A protein surface that mixes acidic side chains with basic and aromatic ones poses an awkward chemical problem. Its charged groups are comfortable in water, and a binder must repay the cost of displacing that water while also fitting the nonpolar patches between them. The site studied here, on a bacterial histidine phosphatase family protein, was such a surface, and its partner was an 88-residue minibinder. Nothing was measured in the laboratory: all structures and outcomes were computed predictions.

Target sequence: MKTLIIMRHAKSSWDQTNLADHDRPLKKRGERDAPRMGELLLDEDLTPDLIISSSAKRAVATAEAAADACDYAGNIVVTRNLYHADPDTFIDELQGITDQSSVVVMVVGHNPGLEELLEELTGVWQRLPTAAIAIVNLPVNSWEELNDMTRGSLVNLWTPKSIAG

Starting design: QSDPRNVGGVLEDFLFNNEALIEGRELLAGSEAAAEAFRREQAEATEAHFAAGLINAELREIALRIVQKRHERNMRKLRRARQQRQQQ

This is the structural model for those sequences.
Amino acid sequence: MKTLIIMRHAKSSWDQTNLADHDRPLKKRGERDAPRMGELLLDEDLTPDLIISSSAKRAVATAEAAADACDYAGNIVVTRNLYHADPDTFIDELQGITDQSSVVVMVVGHNPGLEELLEELTGVWQRLPTAAIAIVNLPVNSWEELNDMTRGSLVNLWTPKSIAG
Amino acid sequence: QSDPRNVGGVLEDFLFNNEALIEGRELLAGSEAAAEAFRREQAEATEAHFAAGLINAELREIALRIVQKRHERNMRKLRRARQQRQQQ
Repeated sequence: MKTLIIMRHAKSSWDQTNLADHDRPLKKRGERDAPRMGELLLDEDLTPDLIISSSAKRAVATAEAAADACDYAGNIVVTRNLYHADPDTFIDELQGITDQSSVVVMVVGHNPGLEELLEELTGVWQRLPTAAIAIVNLPVNSWEELNDMTRGSLVNLWTPKSIAG
Repeated sequence: QSDPRNVGGVLEDFLFNNEALIEGRELLAGSEAAAEAFRREQAEATEAHFAAGLINAELREIALRIVQKRHERNMRKLRRARQQRQQQ
């Protein structure tokens, strides 16, 4: 059994007219939301063994804030492959995990690819607003076994709004 | 006066926040023709946003790639479903 945590990057800024999409930073709200979602992971005993993030500035900033807040011990694996990736690319990246002590893995990326990935793996459509976290259990013994025919289950979905308080 | 925040936000809400994707899944239950109509609708919406100055060339190319990849997966699912029916 493996656990996949799917996290959409937190709210990003469109304020700078000529900034490349890859380089857009978080908004102030996104900077507040990302660590709150990381605190939730810690409280739920879901600190990842491995975090893989899109290289986009907004994704890295989200991953770093969540990692710090959940006491993540490792380095964050940053890859441009996950920049606006589709489900096939996420599955390819996850298949590349050879360290099977990585039981809980978090990916940080973008819609629509994350919503599509969630539906691909679970058969359940769910909206993923910015900073949302979906927890998926995968019935595989190794990440190399993962493919587009794998049927996992959606265990929890949290959003900044659903944990507001 | 144009506001770049509105440009990116509109595209993000339309293509990345997924209302058109939800509609496309319902259409794909039916046929390859419906899948192609959905692909065309998404591509035309992207081009309309670009022509109106709401997205720049970089965002246009990102959106069109997303539309194309989504279409390729949708077609794969339709062909897989057809093969299963023919094997019954």

The binder initially met the target through a loop carrying E12, F16 and N17, through L21 in helix 2, and along helix 4 from E58 to R80. Each variant was made from, and compared with, the best design so far.

## Variant 1: F16I+R80E

In the binder's loop, F16 rested against target H84, N111 and P112, while R80 in helix 4 formed a salt bridge with target D148 and touched M149. The variant was predicted to bind much more weakly. I16 reached only N111, E80 placed a negative charge beside D148, the binder shifted, and its N17 lost a hydrogen bond to target R8. Poorer packing and charge repulsion may both have contributed.

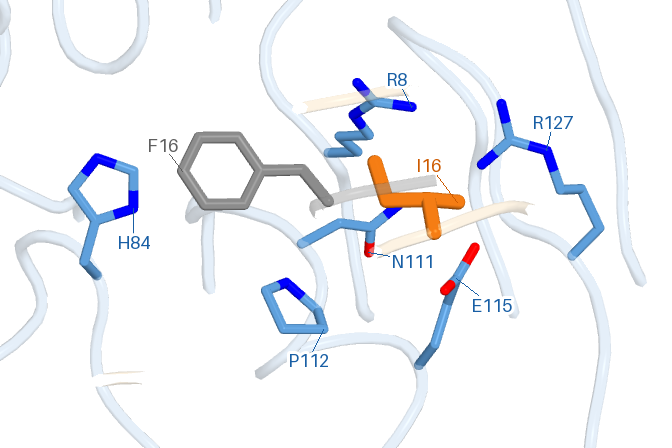
F16I near target H84, N111 and P112, with the old side chain gray, the new one orange and target residues blue. Each close-up shows one of several predicted models, with close polar atoms joined by dashes; only those that persist from model to model count as bonds in the text.

## Variant 2: R76V+R80K

Both arginines, on helix 4, paired with target D148, and R76 also bridged to target D88. Replacing them weakened the modelled interaction. Neither new residue kept a steady contact, probably because valine has no charge and lysine, though positive, lacks the reach and broad hydrogen-bonding head of arginine.

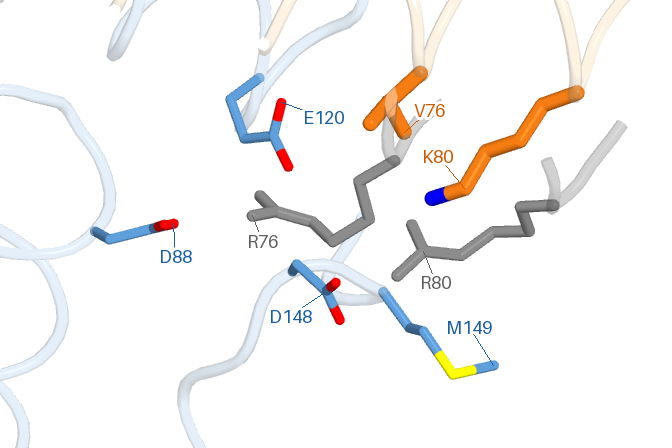
R76V+R80K beside target D88, D148 and M149.

## Variant 3: R70I+R76M

Hydrophobic side chains replaced helix 4 residues R70, the partner of target E116, and R76, the partner of target D88 and D148. This variant scored far below the starting design. The binder could not be placed with confidence, so its new contacts were unknown, although the loss of positive charge opposite these acids was a plausible cause.

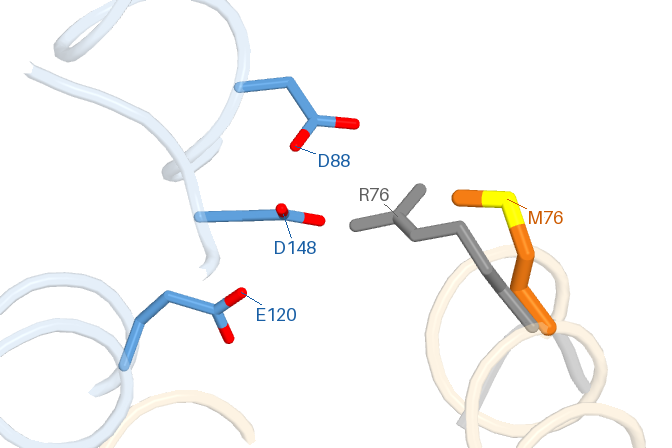
R76M laid onto the earlier design's pose, near target D88, E120 and D148.

## Variant 4: R73K+R80V

On helix 4, R73 lay against target P87 and paired with E116, while R80 engaged target D148 and M149. Together the mutations were expected to reduce affinity sharply. No reliable arrangement of the complex emerged. Lysine may have been a poor substitute for the packing of R73, and valine could form no salt bridge, but the effects were not separable.

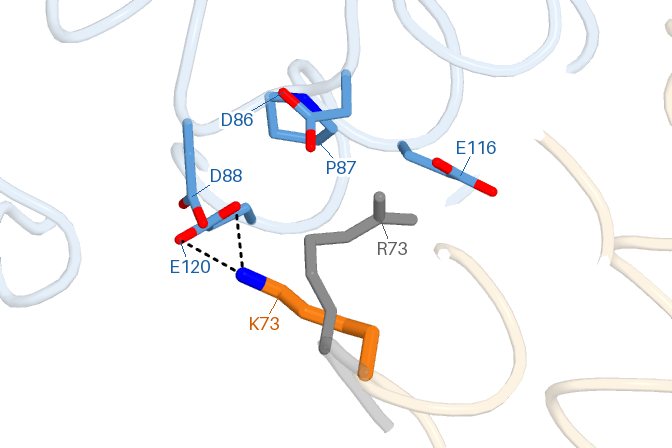
R73K with target D86, P87, D88 and E116.

## Variant 5: R65Q

R65, in helix 4 of the binder, only grazed target H84. With glutamine there, predicted affinity was essentially unchanged, and the mutation was not kept. Q65 made no lasting contact, which suggested that this arginine had contributed little.

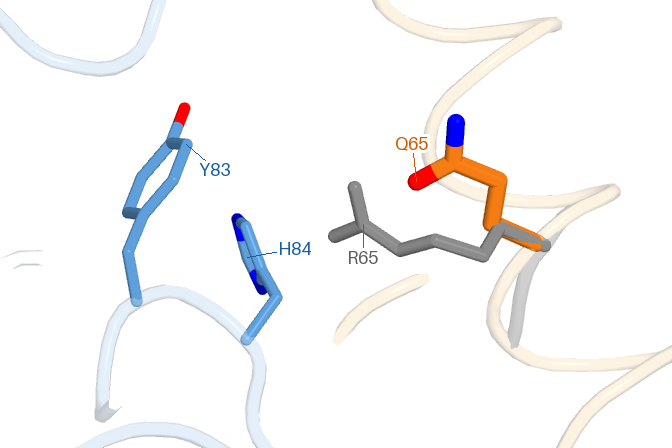
R65Q next to target Y83 and H84.

## Variant 6: R76Q

Here the helix 4 arginine bridging target D88 and D148 was replaced on its own. The resulting binder was predicted to bind more weakly. Glutamine, polar but shorter and neutral, held neither aspartate. This isolated a cost at position 76, most likely the loss of its salt bridges.

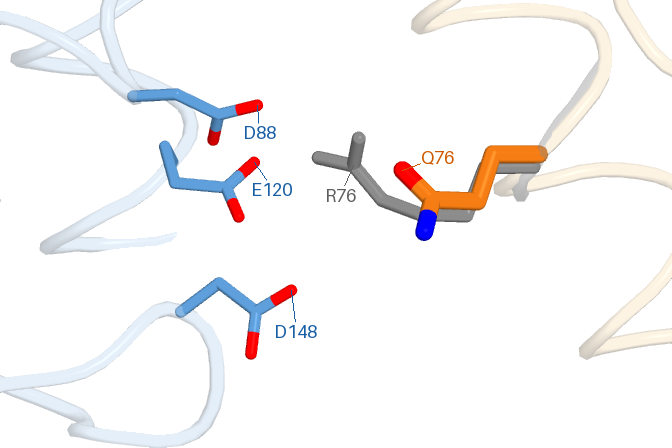
R76Q opposite target D88 and D148.

## Variant 7: L21I+R25S

In helix 2, L21 leaned on target W125, whereas R25 had no steady partner. The variant scored below the starting design. Neither new residue engaged the target, and contacts vanished elsewhere: binder F16 with target H84, N17 with target R8, and R76 with target D148. Isoleucine and serine favor helices less than the residues they replaced, so a disturbance of helix 2 may have spread.

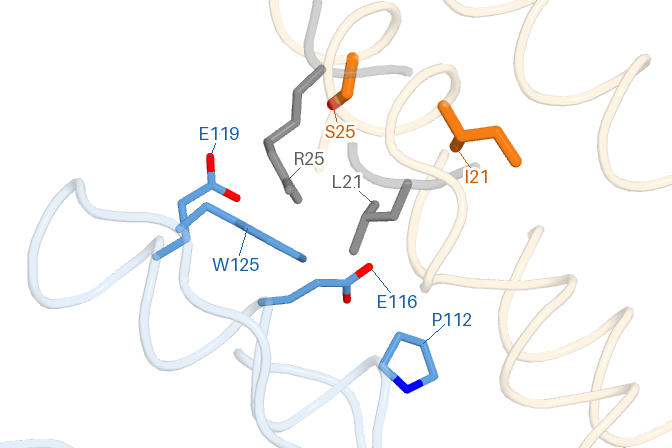
L21I+R25S near target E116, E119 and W125.

## Variant 8: F16W+R76E

Loop residue F16, which touched target H84, N111 and P112, was enlarged, and the charge of R76, which faced target D88 and D148, was reversed. The modelled interaction became much weaker. W16 retained only H84, E76 found no partner, and binder N17 lost its hydrogen bond to target R8. Glutamate presumably suited the acidic surroundings poorly, and the larger ring may have added a misfit.

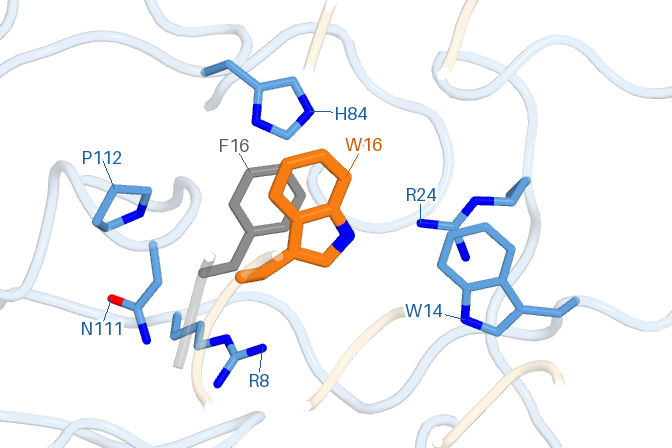
F16W among target R8, H84, N111 and P112.

## Variant 9: E58R+K69R

Binder E58, on helix 4, lay against target A20 and D21 and hydrogen-bonded to the backbone of the latter, while K69 touched target D86. Predicted binding was far weaker with the two arginines. The position of the binder was too uncertain for contacts to explain why. Arginine might have been unable to replace the backbone hydrogen bond made by glutamate.

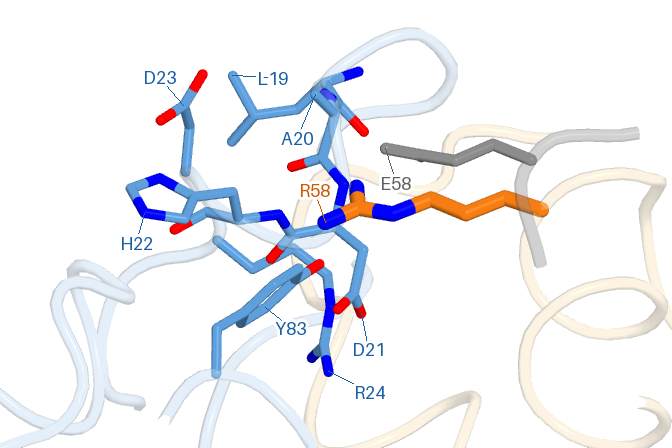
E58R superimposed on the earlier design's pose, beside target A20, D21 and R24.

## Variant 10: N17H+E26K

Loop residue N17 hydrogen-bonded to target R8 and made a backbone hydrogen bond with target R127; E26, in helix 2, had no steady target contact. The variant was predicted to bind more tightly and became the best design so far. H17 kept the bond to R8 and packed against target N111 and R127, while binder R73 gained contact with target D88. The imidazole ring plausibly added surface without sacrificing polarity, although K26, still without a partner, could have helped through overall charge.

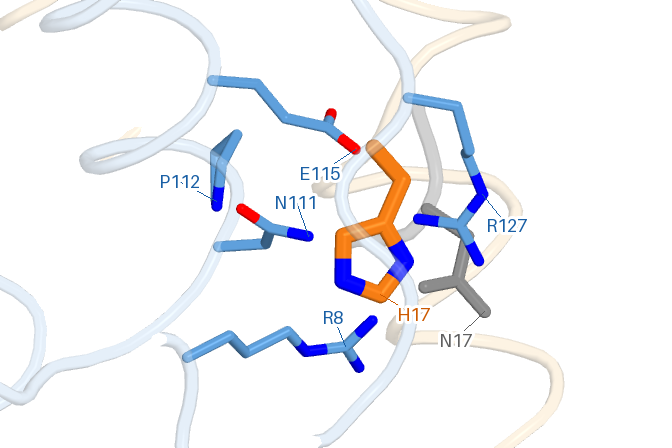
N17H with target R8, N111 and R127.

## Variant 11: L21I+R80K

In the updated binder, L21 of helix 2 rested on target E116, and R80 of helix 4 still paired with target D148. Mutating both was expected to reduce affinity. I21 lost its contact and K80 merely brushed target M149. Binder H17 also parted from target R127, and R73 lost its packing on target D88 and its salt bridge to E116. Preserving hydrophobicity and charge was apparently insufficient when side-chain shape changed.

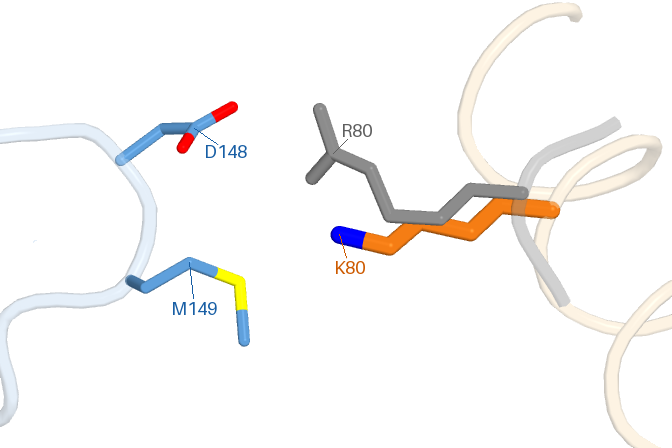
R80K beside target D148 and M149.

## Variant 12: L21E+R25K

Along helix 2, L21 touched target E116, and R25 now paired with target E119 and lay against W125. This variant scored below the best design so far. K25 preserved the salt bridge but not the tryptophan contact, while E21 brought a like charge close to E116. Repulsion there may explain why binder R73 lost its bridge to E116, along with its contact with target D88.

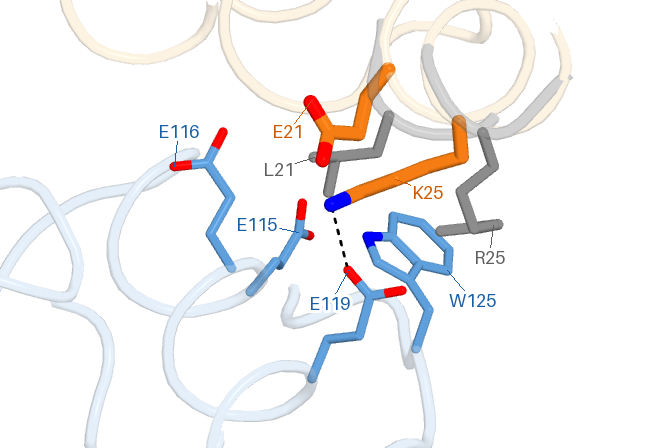
L21E+R25K facing target E116, E119 and W125.

## Variant 13: K69R

K69, in helix 4, packed against target D86 without forming a salt bridge. Arginine left the modelled interaction about as strong as before and was not carried forward. R69 nevertheless bridged to D86 and hydrogen-bonded to target T89, and binder V7 reached target W14. The added contacts brought no evident benefit, perhaps because exposed polar groups trade away similar bonds with water.

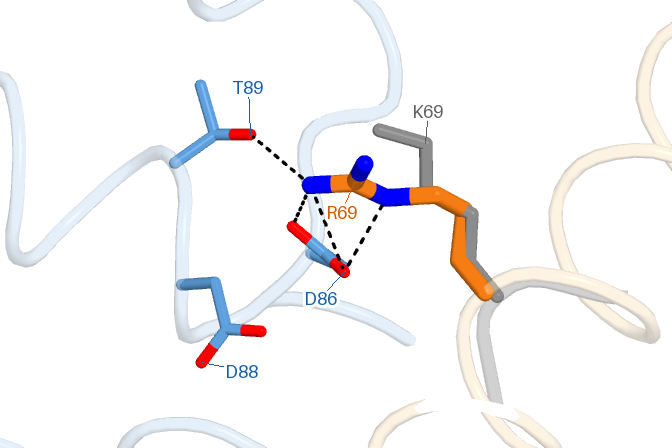
K69R near target D86, D88 and T89.

## Variant 14: E12D+I62Y

Loop residue E12 formed a salt bridge with target R8, and I62 of helix 4 sat against target D21 and H84. The double mutant was predicted to bind far more weakly. No dependable model of the complex was obtained. Aspartate may have been too short to reach R8, or tyrosine too bulky for the space that isoleucine had filled.

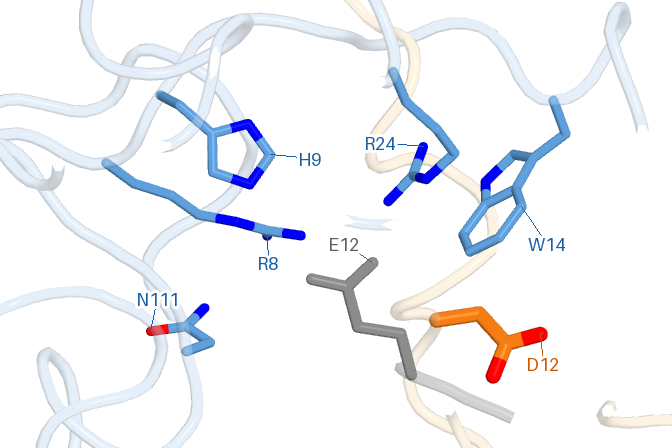
E12D laid onto the earlier design's pose, with target R8, H9 and W14.

## Variant 15: L28A

L28, in helix 2, had no persistent contact with the target. Trimming it to alanine strengthened the modelled interaction, and this variant became the best design so far. A28 made no contact either, but binder E12 gained a hydrogen bond to target H9, a salt bridge with target R58 and packing against target H84, while binder I62 left target D21. The effect was presumably indirect, perhaps a resettling of the fold that seated the loop better.

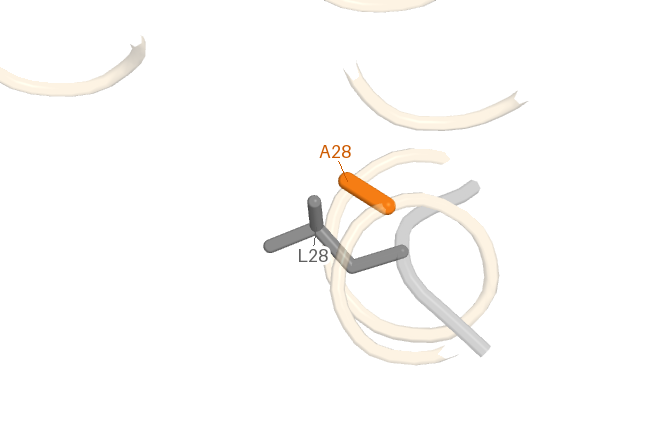
L28A, with no target residue close enough to be drawn.

## Variant 16: L21F+K69R

By this stage L21 in helix 2 had no steady partner, and K69 in helix 4 still touched target D86. The pair of mutations was expected to enhance affinity, and both were kept. R69 again bonded to target D86 and T89, F21 made no lasting target contact, and binder E12 added packing on target H9 and a hydrogen bond to the backbone of target N111. K69R alone had been neutral, which hinted at an indirect role for phenylalanine, but that test preceded L28A, so neither mutation could take sole credit.

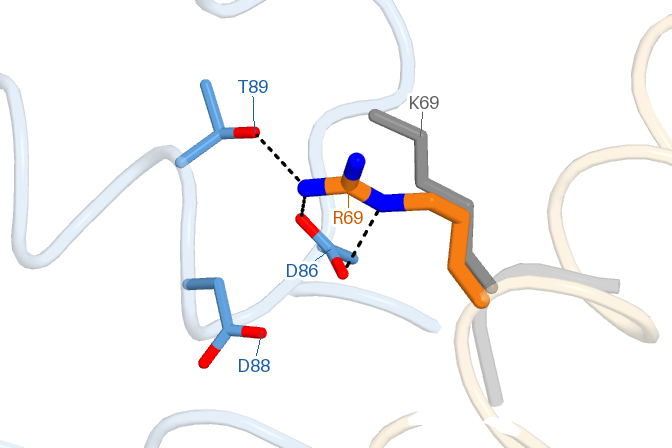
K69R alongside target D86, D88 and T89.

## Variant 17: F16I+L59A

Loop residue F16 now packed against target P112, and L59 of helix 4 against target D21. With these smaller side chains, the variant scored below the best design so far and was dropped. I16 touched target N111 instead, A59 lost contact, and the binder shifted, costing E12 its salt bridge with target R58 and its packing on target H9 and H84. Either original residue may have helped to hold the loop in place.

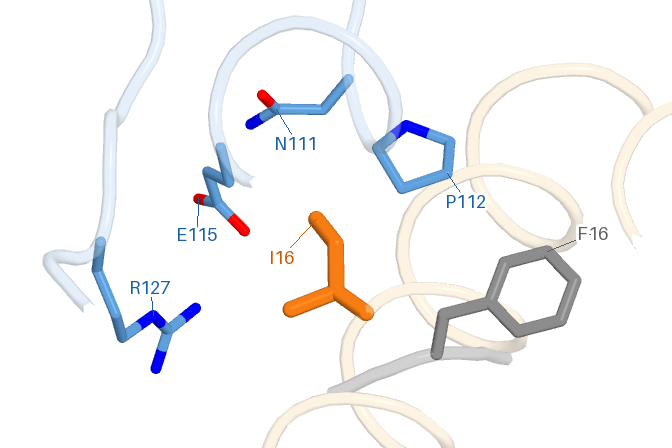
F16I close to target N111 and P112.

## The resulting design

The best design overall came from variant 16 and carried N17H+L21F+E26K+L28A+K69R. It scored far above the starting design, and its interface was predicted with confidence.

Final sequence: QSDPRNVGGVLEDFLFHNEAFIEGRKLAAGSEAAAEAFRREQAEATEAHFAAGLINAELREIALRIVQRRHERNMRKLRRARQQRQQQ

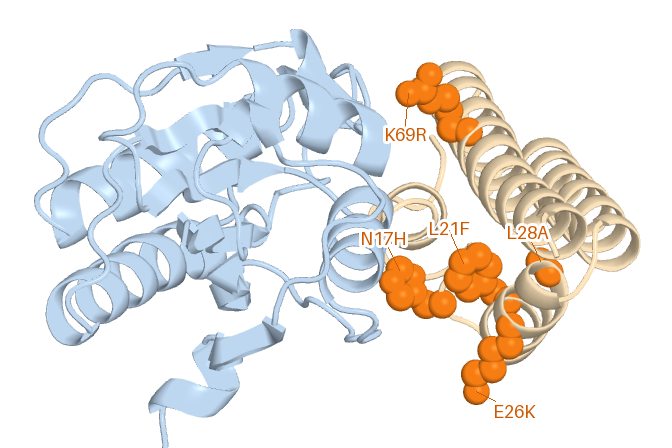
The whole final complex, with the target pale blue, the binder pale orange and side chains that differ from the start as orange spheres.

The predictions favored a binder that laid long basic side chains along the target's acidic residues. On helix 4, R69 paired with target D86, R70 with E116, R73 with both of these, R76 with D88 and D148, K77 with E120, and R80 with D148. From helix 2, R25 met target E119 and W125. The case for arginine was clearest at position 76, where a single mutation reduced predicted affinity; at 70, 73 and 80 it rested on paired mutations.

In the loop, the models preferred glutamate at position 12, reaching target R8, H9 and R58, supported by binder D13 pairing with R8. Nearby they favored phenylalanine at 16 against target P112 and histidine at 17, which finally bonded to target E115. Binder E58 hydrogen-bonded to the backbone of target D21, while the aliphatic L59, I62 and I66 covered target D21, Y83, H84 and P112. Alanine at 28 and, less certainly, phenylalanine at 21 were favored without steady target contacts.

The changes to avoid, according to these mostly paired comparisons, were placing acids beside target E116 or D148, removing the salt-bridging arginines of helix 4, putting isoleucine at 21, and resizing binder E12, F16, L59 or I62. Positive charge was no general remedy, since E58R+K69R greatly weakened the modelled interaction; the predictions favored it where a target carboxylate lay within reach.